Researcher: What is the target, and where does the binder sit?

Modeller: It is an ECF-subfamily RNA polymerase sigma-70 factor from Pedobacter, possibly just one domain. A 67-residue minibinder lies against a mostly helical surface and an adjoining loop. None of these binders has been made or tested; all structures and outcomes are computed.

Researcher: The target sequence is: MLTDKEGLDPDFLLLKTDDVLAYELIYNKYAKLLLRHAFHKTSDKIVAEELVQNIFISLWENRQKLEVVNGQSYLFSALRFSIINHYRSLVVQNKYEDYIKVNAPITEDTASRNFEEKELSQQVELALNHLPEKTQEVFRLSRMQHQSNKEISSKLNISEKAVEYHITQSLKWLRQFLKKGVLFLFL

The starting binder is: MSLSDYSPEQLNDMVAAMRFNAGGEFSGLTLEEFREFARSNPEELREALREFNGDDDLFERIMEFLE

Here is the predicted structure of the unmutated complex.
């Protein structure tokens, strides 16, 4: 849907003229709110800062092409998609890191990682309580005890496809649960 | 339970947020290219939006908006 000039967010419209002051005004208006929201959803200050920074880099880079009706709506939607992409990438990276732990047991940063994983694991356990018991069991074996799908398949006497199904369902639920957890800032 | 209460303005800004999300699946698409993707690949869009909202409500609203 295309809006006319009267429907576009006036601060974002000024960005199209390469107005650095307009960019600074948008940053000052929203950056702290976005950062608070991102930190609430990720529980990680460094990640939250990176997500918000990337949103503003993209805003500047794409300022000529953007047609934004409501600046707040756009920025919080962008943050929401960035958080989803972050967790999607974390899931993929955790599978790779699980492989590395089996084949390369050097872990000087293990203490710091284990602390962060314990905090995320507690949130994950709360979210998992809403899933069927079999799905919870598969997820824990796969992601917390680092067993392969084949090992889980044999242990639980279910097919590898069923193992993949349970993992997929738990990951979809975790993404949904984390979004709901962030929403309590607005409740 | 969430009711589908998205304004056209919100849907416009959500579509823009998807199109300009660096590294995202829809990064760099024009609005018309996004519309064509949605028409030709509705199940891929459905799955992407399900990750965002957890159900198909946003997908249905986006499809209506793009028509």
């Amino acid at each position: 849907m295309l809006t006319d000039k009267e429907g576009l967010d006036p601060d974002f419209l000024l960005l199209k003229t390469d107005d650095v002051l307009a960019y600074e005004l948008i940053y000052n208006k929203y950056a702290k709110l976005l950062l608070r929201h991102a930190f609430h959803k990720t529980s990680d200050k460094i990640v939250a800062e990176e997500l918000v920074q990337n949103i503003f880099i993209s805003l500047w880079e794409n300022r000529q092409k953007l047609e934004v009706v409501n600046g707040q709506s756009y920025l919080f939607s962008a943050l929401r998609f960035s958080i989803i992409n972050h967790y999607r990438s974390l899931v993929v990276q955790n599978k790779y890191e699980d492989y590395i732990k089996v084949n390369a047991p050097i872990t000087e940063d293990t203490a710091s990682r284990n602390f962060e994983e314990k905090e995320l694991s507690q949130q994950v356990e709360l979210a998992l309580n809403h899933l069927p018991e079999k799905t919870q069991e598969v997820f824990r074996l796969s992601r917390m005890q680092h067993q392969s799908n084949k090992e889980i398949s044999s242990k639980l006497n279910i097919s590898e496809k069923a193992v993949e199904y349970h993992i997929t369902q738990s990951l979809k639920w975790l993404r949904q649960f984390l979004k709901k957890g962030v929403l309590f800032l607005f409740l | 339970m969430s009711l589908s209460d998205y304004s056209p303005e919100q849907l416009n800004d959500m579509v823009a947020a998807m199109r300009f999300n660096a590294g995202g699946e829809f990064s760099g698409l024009t609005l018309e290219e996004f519309r064509e993707f949605a028409r030709s690949n509705p199940e891929e869009l459905r799955e992407a939006l399900r990750e965002f909202n957890g159900d198909d409500d946003l997908f249905e609203r986006i499809m209506e908006f793009l028509e």

How do they meet?

Modeller: On the binder's first helix, Asn12 and Asp13 hydrogen-bond to the target loop's backbone, while Ala16, Ala17 and Met18 cover target Tyr74 and Phe81. From the third helix, Glu51 forms a salt bridge with target Arg88.

Researcher: Should F20W+R35V+F52L be avoided?

Modeller: Yes, predicted binding drops sharply. Binder Trp20 keeps phenylalanine's contacts with target Ser58, Asn62, Lys65 and Leu66, and position 35 stays off the interface. Binder Leu52 still touches target Arg80, Phe81 and Ile84 but loses a backbone hydrogen bond to Arg80. That may contribute, though no replacement is isolated.

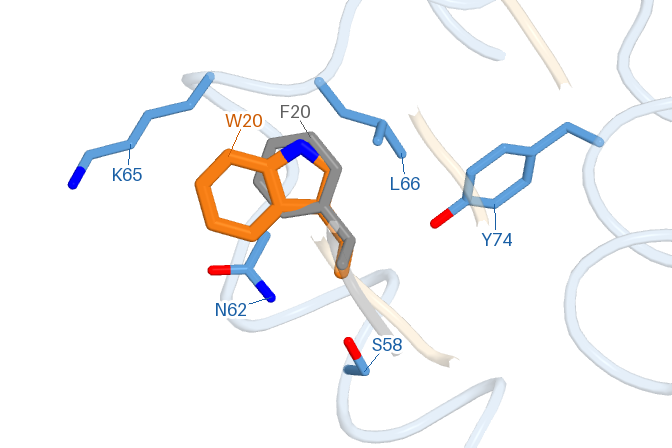
F20W near target Asn62, Lys65 and Leu66, with the old side chain gray, the new orange and target residues blue. These views use one predicted model apiece and draw its polar contacts as dashes; the description keeps to bonds found in a majority of the models.

Researcher: Does N12Q+M18F+N21P leave binding intact?

Modeller: No, it severely impairs predicted binding. The candidate has no reliable placement, so the fate of the old contacts with target Glu67 and Phe81 is unclear. Proline lacks a backbone amide hydrogen and might disrupt the first helix.

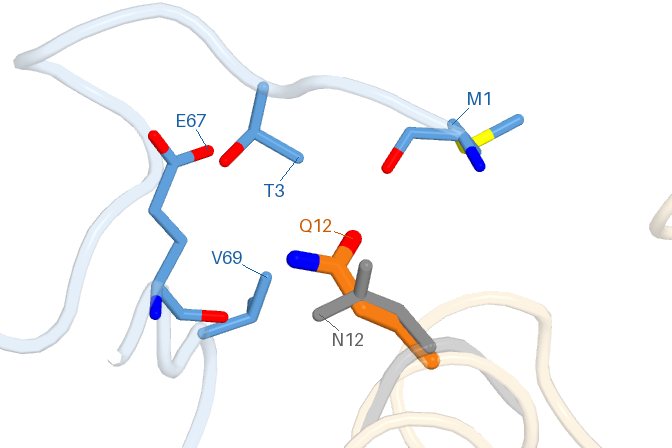
N12Q, overlaid on the parent's pose, near target Glu67 and Val69.

Researcher: I'm deciding whether to order F20Q+F52E+N53W. Does it bind better or worse than the parent sequence?

Modeller: Much worse, by prediction, with no dependable binding arrangement. Binder Phe20 and Phe52 normally rest against target Leu66 and Phe81, respectively. Making both polar plausibly sacrifices hydrophobic packing, though bulky Trp53 could also interfere.

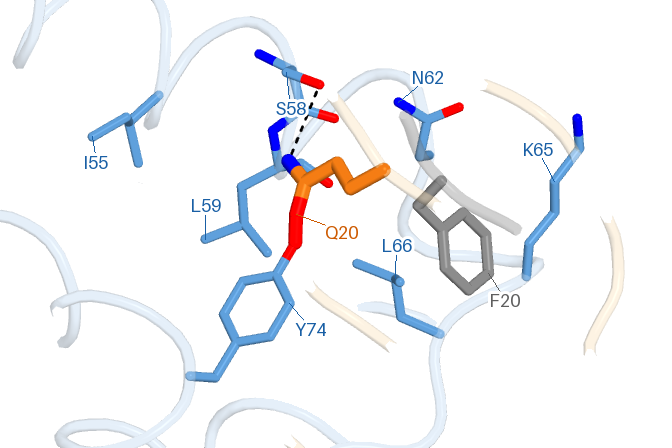
F20Q beside target Ser58, Asn62 and Leu66.

Researcher: Should I avoid N21H+T30S?

Modeller: No, it boosts predicted binding and becomes the parent sequence. Binder Asn21 only grazes the surface, whereas His21 packs against target Ile55 and Ala78 and hydrogen-bonds to Tyr74 and, through its backbone, Asn85. The binder shifts, losing its bond to target Ser58 but linking its Arg19 to target Lys65 and its Ala22 to target Phe81. Binder position 30 makes no lasting contact, so histidine is the likelier contributor.

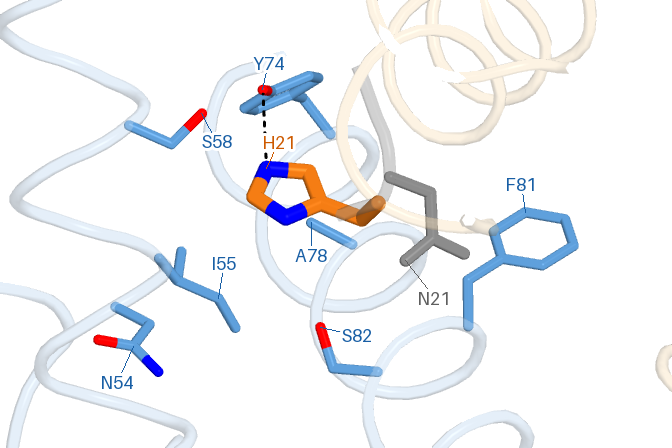
N21H among target Ile55, Tyr74 and Ala78.

Researcher: Does binding survive H21D+N41S?

Modeller: It is predicted to suffer badly. Binder Asp21 bonds to target Asn85 but gives up Ile55, Ala78 and Tyr74; a short, charged side chain probably suits this partly nonpolar spot poorly. Binder Ser41 merely brushes the target, and a new salt bridge from binder Glu25 to target Arg88 apparently cannot compensate.

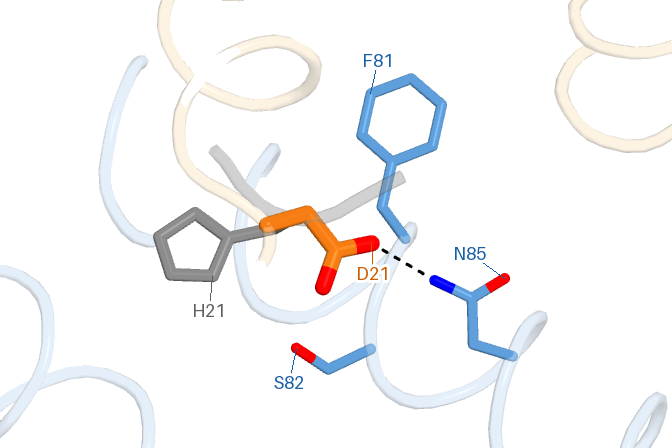
H21D near target Phe81, Ser82 and Asn85, with the parent overlaid on the new pose.

Researcher: If I order H21W+F52M, should I expect better or worse binding?

Modeller: Expect far worse. Binder Trp21 packs broadly, including against target Ile55, Ala78 and Phe81, but lacks the bonds to Tyr74 and Asn85. Binder Met52 trades target Ile84 for Phe184. Either replacement could be responsible.

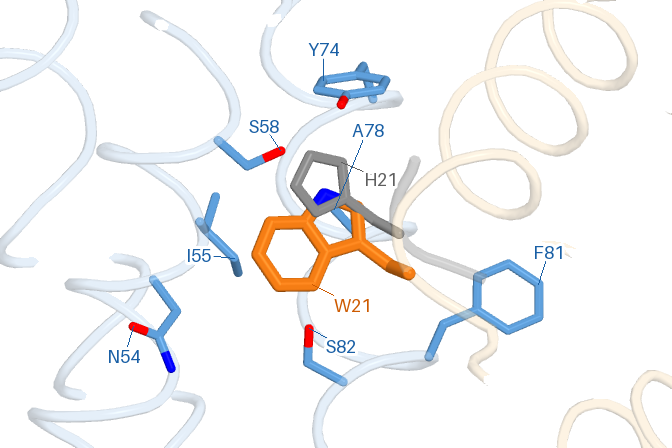
H21W among target Ile55, Ala78 and Phe81.

Researcher: Is H21L+F65I one to avoid?

Modeller: Yes, modelled binding drops. Binder Leu21 lies against target Phe81 and Ser82, without histidine's hydrogen bonds or its reach to Ile55 and Ala78. Binder Ile65 newly meets target Leu2 in the shifted pose, seemingly too little to compensate.

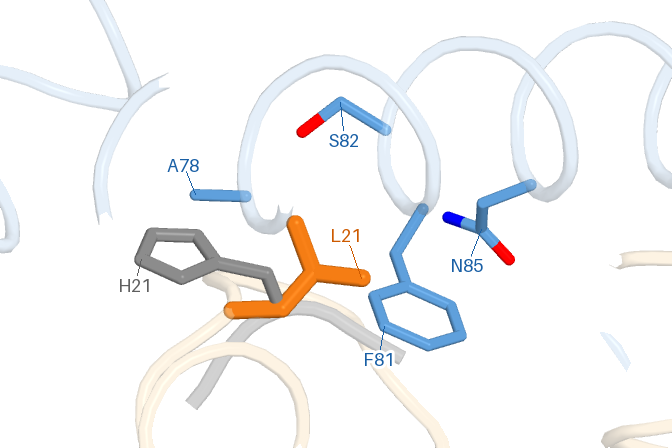
H21L near target Phe81 and Ser82, with the parent overlaid on the new pose.

Researcher: Does F20Q+G23S preserve binding?

Modeller: No, predicted binding weakens. Binder Gln20 gains hydrogen bonds to target Ser58 and Asn62 but leaves Lys65, and binder Ser23 bonds to target Asn85 and Arg88 where glycine hardly engages. Meanwhile binder His21 loses its bond to target Tyr74. New polar contacts may not repay the cost of shedding water.

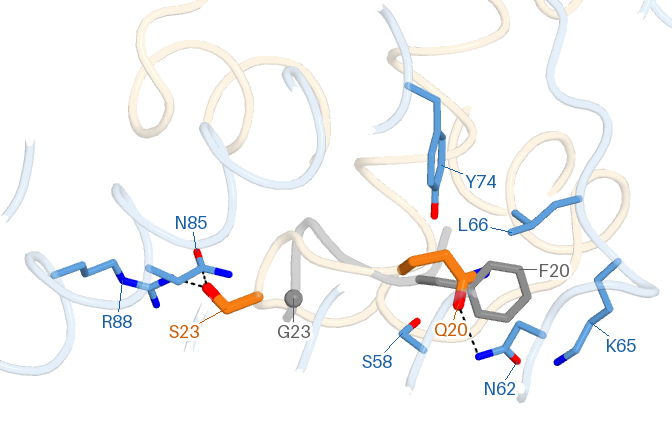
F20Q+G23S with target Ser58, Asn62, Asn85 and Arg88.

Researcher: I'm considering N12Y+H21F. Better or worse than the parent sequence?

Modeller: Worse; computed binding falls. Binder Tyr12 still bonds to target Glu67 and adds contact with Leu2. Binder Phe21 retains packing against target Ile55 and Ala78 but cannot hydrogen-bond to Tyr74, suggesting that a ring alone is insufficient. Binder Phe52 also loses packing against target Arg80.

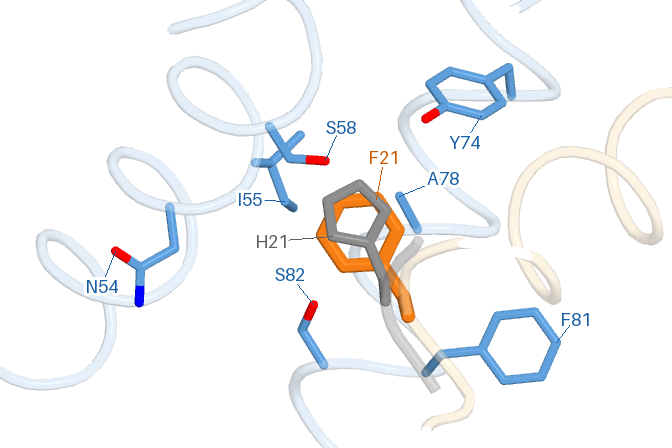
H21F among target Ile55, Tyr74 and Phe81.

Researcher: Should F20L+A22K+G23S be avoided?

Modeller: Yes, predicted binding falls steeply, and the placement is too uncertain to assign contacts. In the parent sequence, Ala22 and Gly23 lie by target Asn85, with Ala22 also against Phe81. Larger residues might crowd that loop, but this is conjecture.

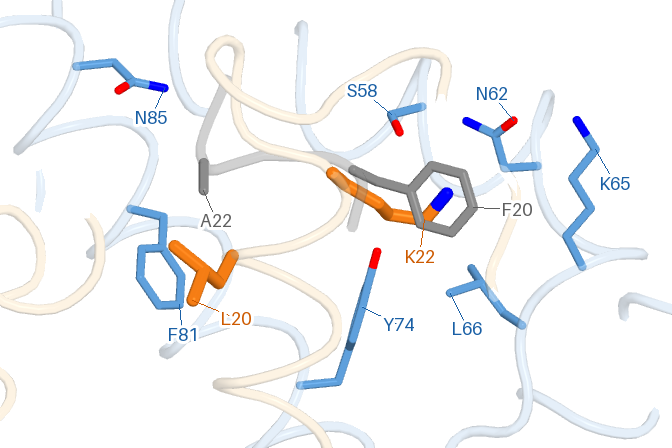
F20L+A22K, overlaid on the parent's pose, near target Leu66, Phe81 and Asn85.

Researcher: Does M14I+M18L+R61Q leave binding intact?

Modeller: Yes, and it improves predicted binding, so all three enter the parent sequence. Binder Ile14 settles against target Phe81, which Met14 only skims, and binder Leu18 keeps methionine's contact with that ring. Position 61 remains off the interface. Closer hydrophobic coverage of target Phe81 is a plausible explanation.

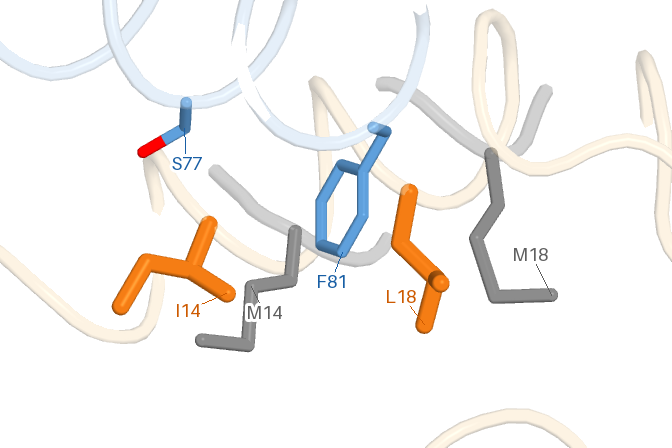
M14I+M18L beside target Ser77 and Phe81.

Researcher: Before I order E9I+I14E, does it bind better or worse?

Modeller: Far worse, in the prediction. Binder Ile9 touches target Val69 as glutamate does. Binder Glu14 gains a hydrogen bond to target Ser77 and a salt bridge to Arg80, but placing charge against Phe81 is probably costly. Binder Phe52 also loses its backbone bond to target Arg80.

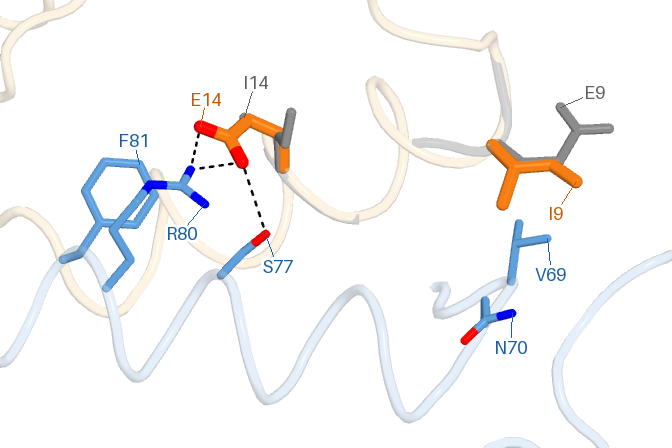
E9I+I14E near target Val69, Arg80 and Phe81, with the parent overlaid on the new pose.

Researcher: Should I steer clear of F20S+H21W+F52W?

Modeller: Yes, modelled binding drops greatly. Binder Trp21 rests against target Phe81 and Asn85, abandoning Ile55, Ala78 and histidine's hydrogen bonds. Binder Ser20 now bonds to target Tyr74 but leaves Lys65, while binder Trp52 loses target Ile84. The cost may be shared.

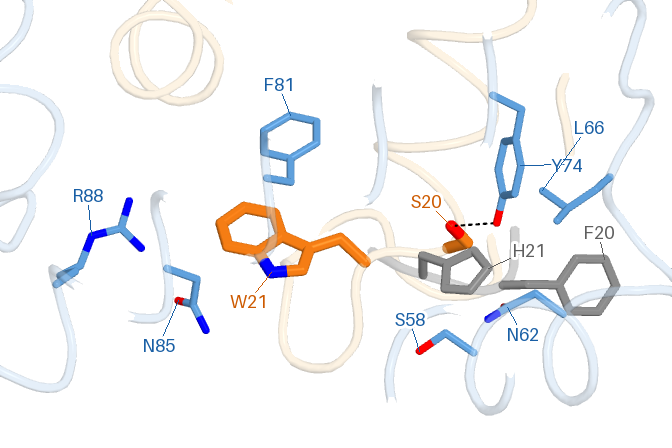
F20S+H21W near target Tyr74, Phe81 and Asn85.

Researcher: Does binding hold up with I14Y+F20M+A48I?

Modeller: Yes, it is predicted to improve, making this the parent sequence. Binder Tyr14 keeps target Phe81 and reaches Leu187. Binder Met20 retains target Asn62 and Leu66 but releases Lys65; position 48 makes no persistent contact. As the pose adjusts, binder His21 replaces Ala22 against target Phe81, and binder Phe52 meets target Asn85. Broader packing may explain the gain, though no single replacement can be credited.

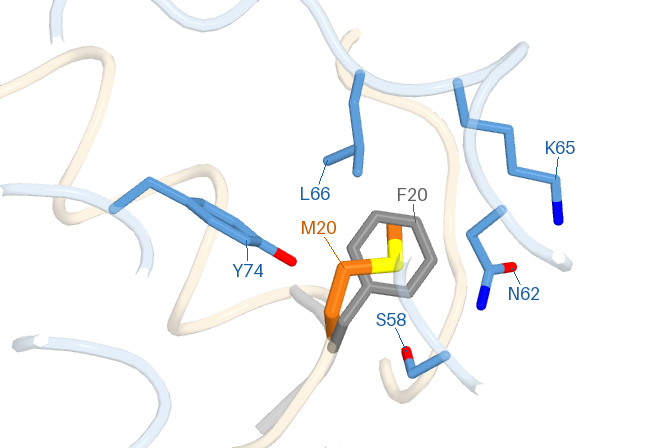
F20M near target Asn62 and Leu66, with the previous parent overlaid on the new pose.

Researcher: I'm weighing an order for Y14H+L18W. Better or worse?

Modeller: Much worse; predicted binding plunges. Both residues still touch target Phe81, but binder His14 exchanges packing against target Leu187 for a hydrogen bond to Arg80. Binder His21 loses target Phe81 and Asn85, and binder Arg19 loses target Lys65. Tryptophan's bulk may displace the helix.

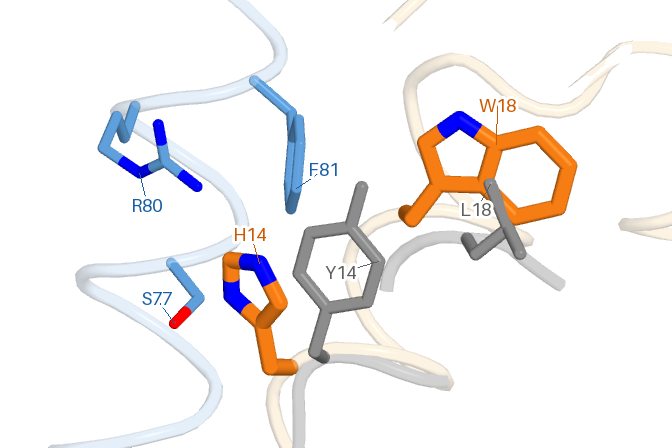
Y14H+L18W near target Arg80 and Phe81, with the parent overlaid on the new pose.

Researcher: Which design is best overall?

Modeller: M14Y+M18L+F20M+N21H+T30S+A48I+R61Q, predicted to bind far better than the start, with a confidently modelled interface. Its sequence is: MSLSDYSPEQLNDYVAALRMHAGGEFSGLSLEEFREFARSNPEELREILREFNGDDDLFEQIMEFLE

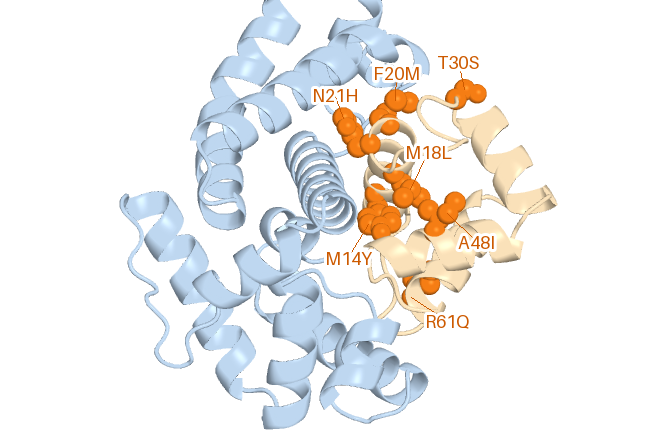
The final complex, with the target pale blue, the binder pale orange and side chains differing from the start as orange spheres.

Researcher: What does this target want from a binder?

Modeller: The predictions favor hydrophobic coverage of target Phe81, supplied by binder Tyr14, Ala17, Leu18 and Phe52. At binder position 21 they favor histidine, which combines packing with a hydrogen bond to target Tyr74. Methionine or phenylalanine suits binder position 20, against target Asn62 and Leu66. The best design also retains Asn12 and Asp13 bonding to the target loop, and Glu51 paired with target Arg88, though their individual value is unknown.

The predictions disfavor candidates that replace binder His21 or Phe52, put charge at 14, make 20 polar, or enlarge 18, 22 or 23. Those warnings all come from combined replacements. Extra hydrogen bonds and salt bridges appear to be a poor trade when they disturb the contacts around target Tyr74 and Phe81.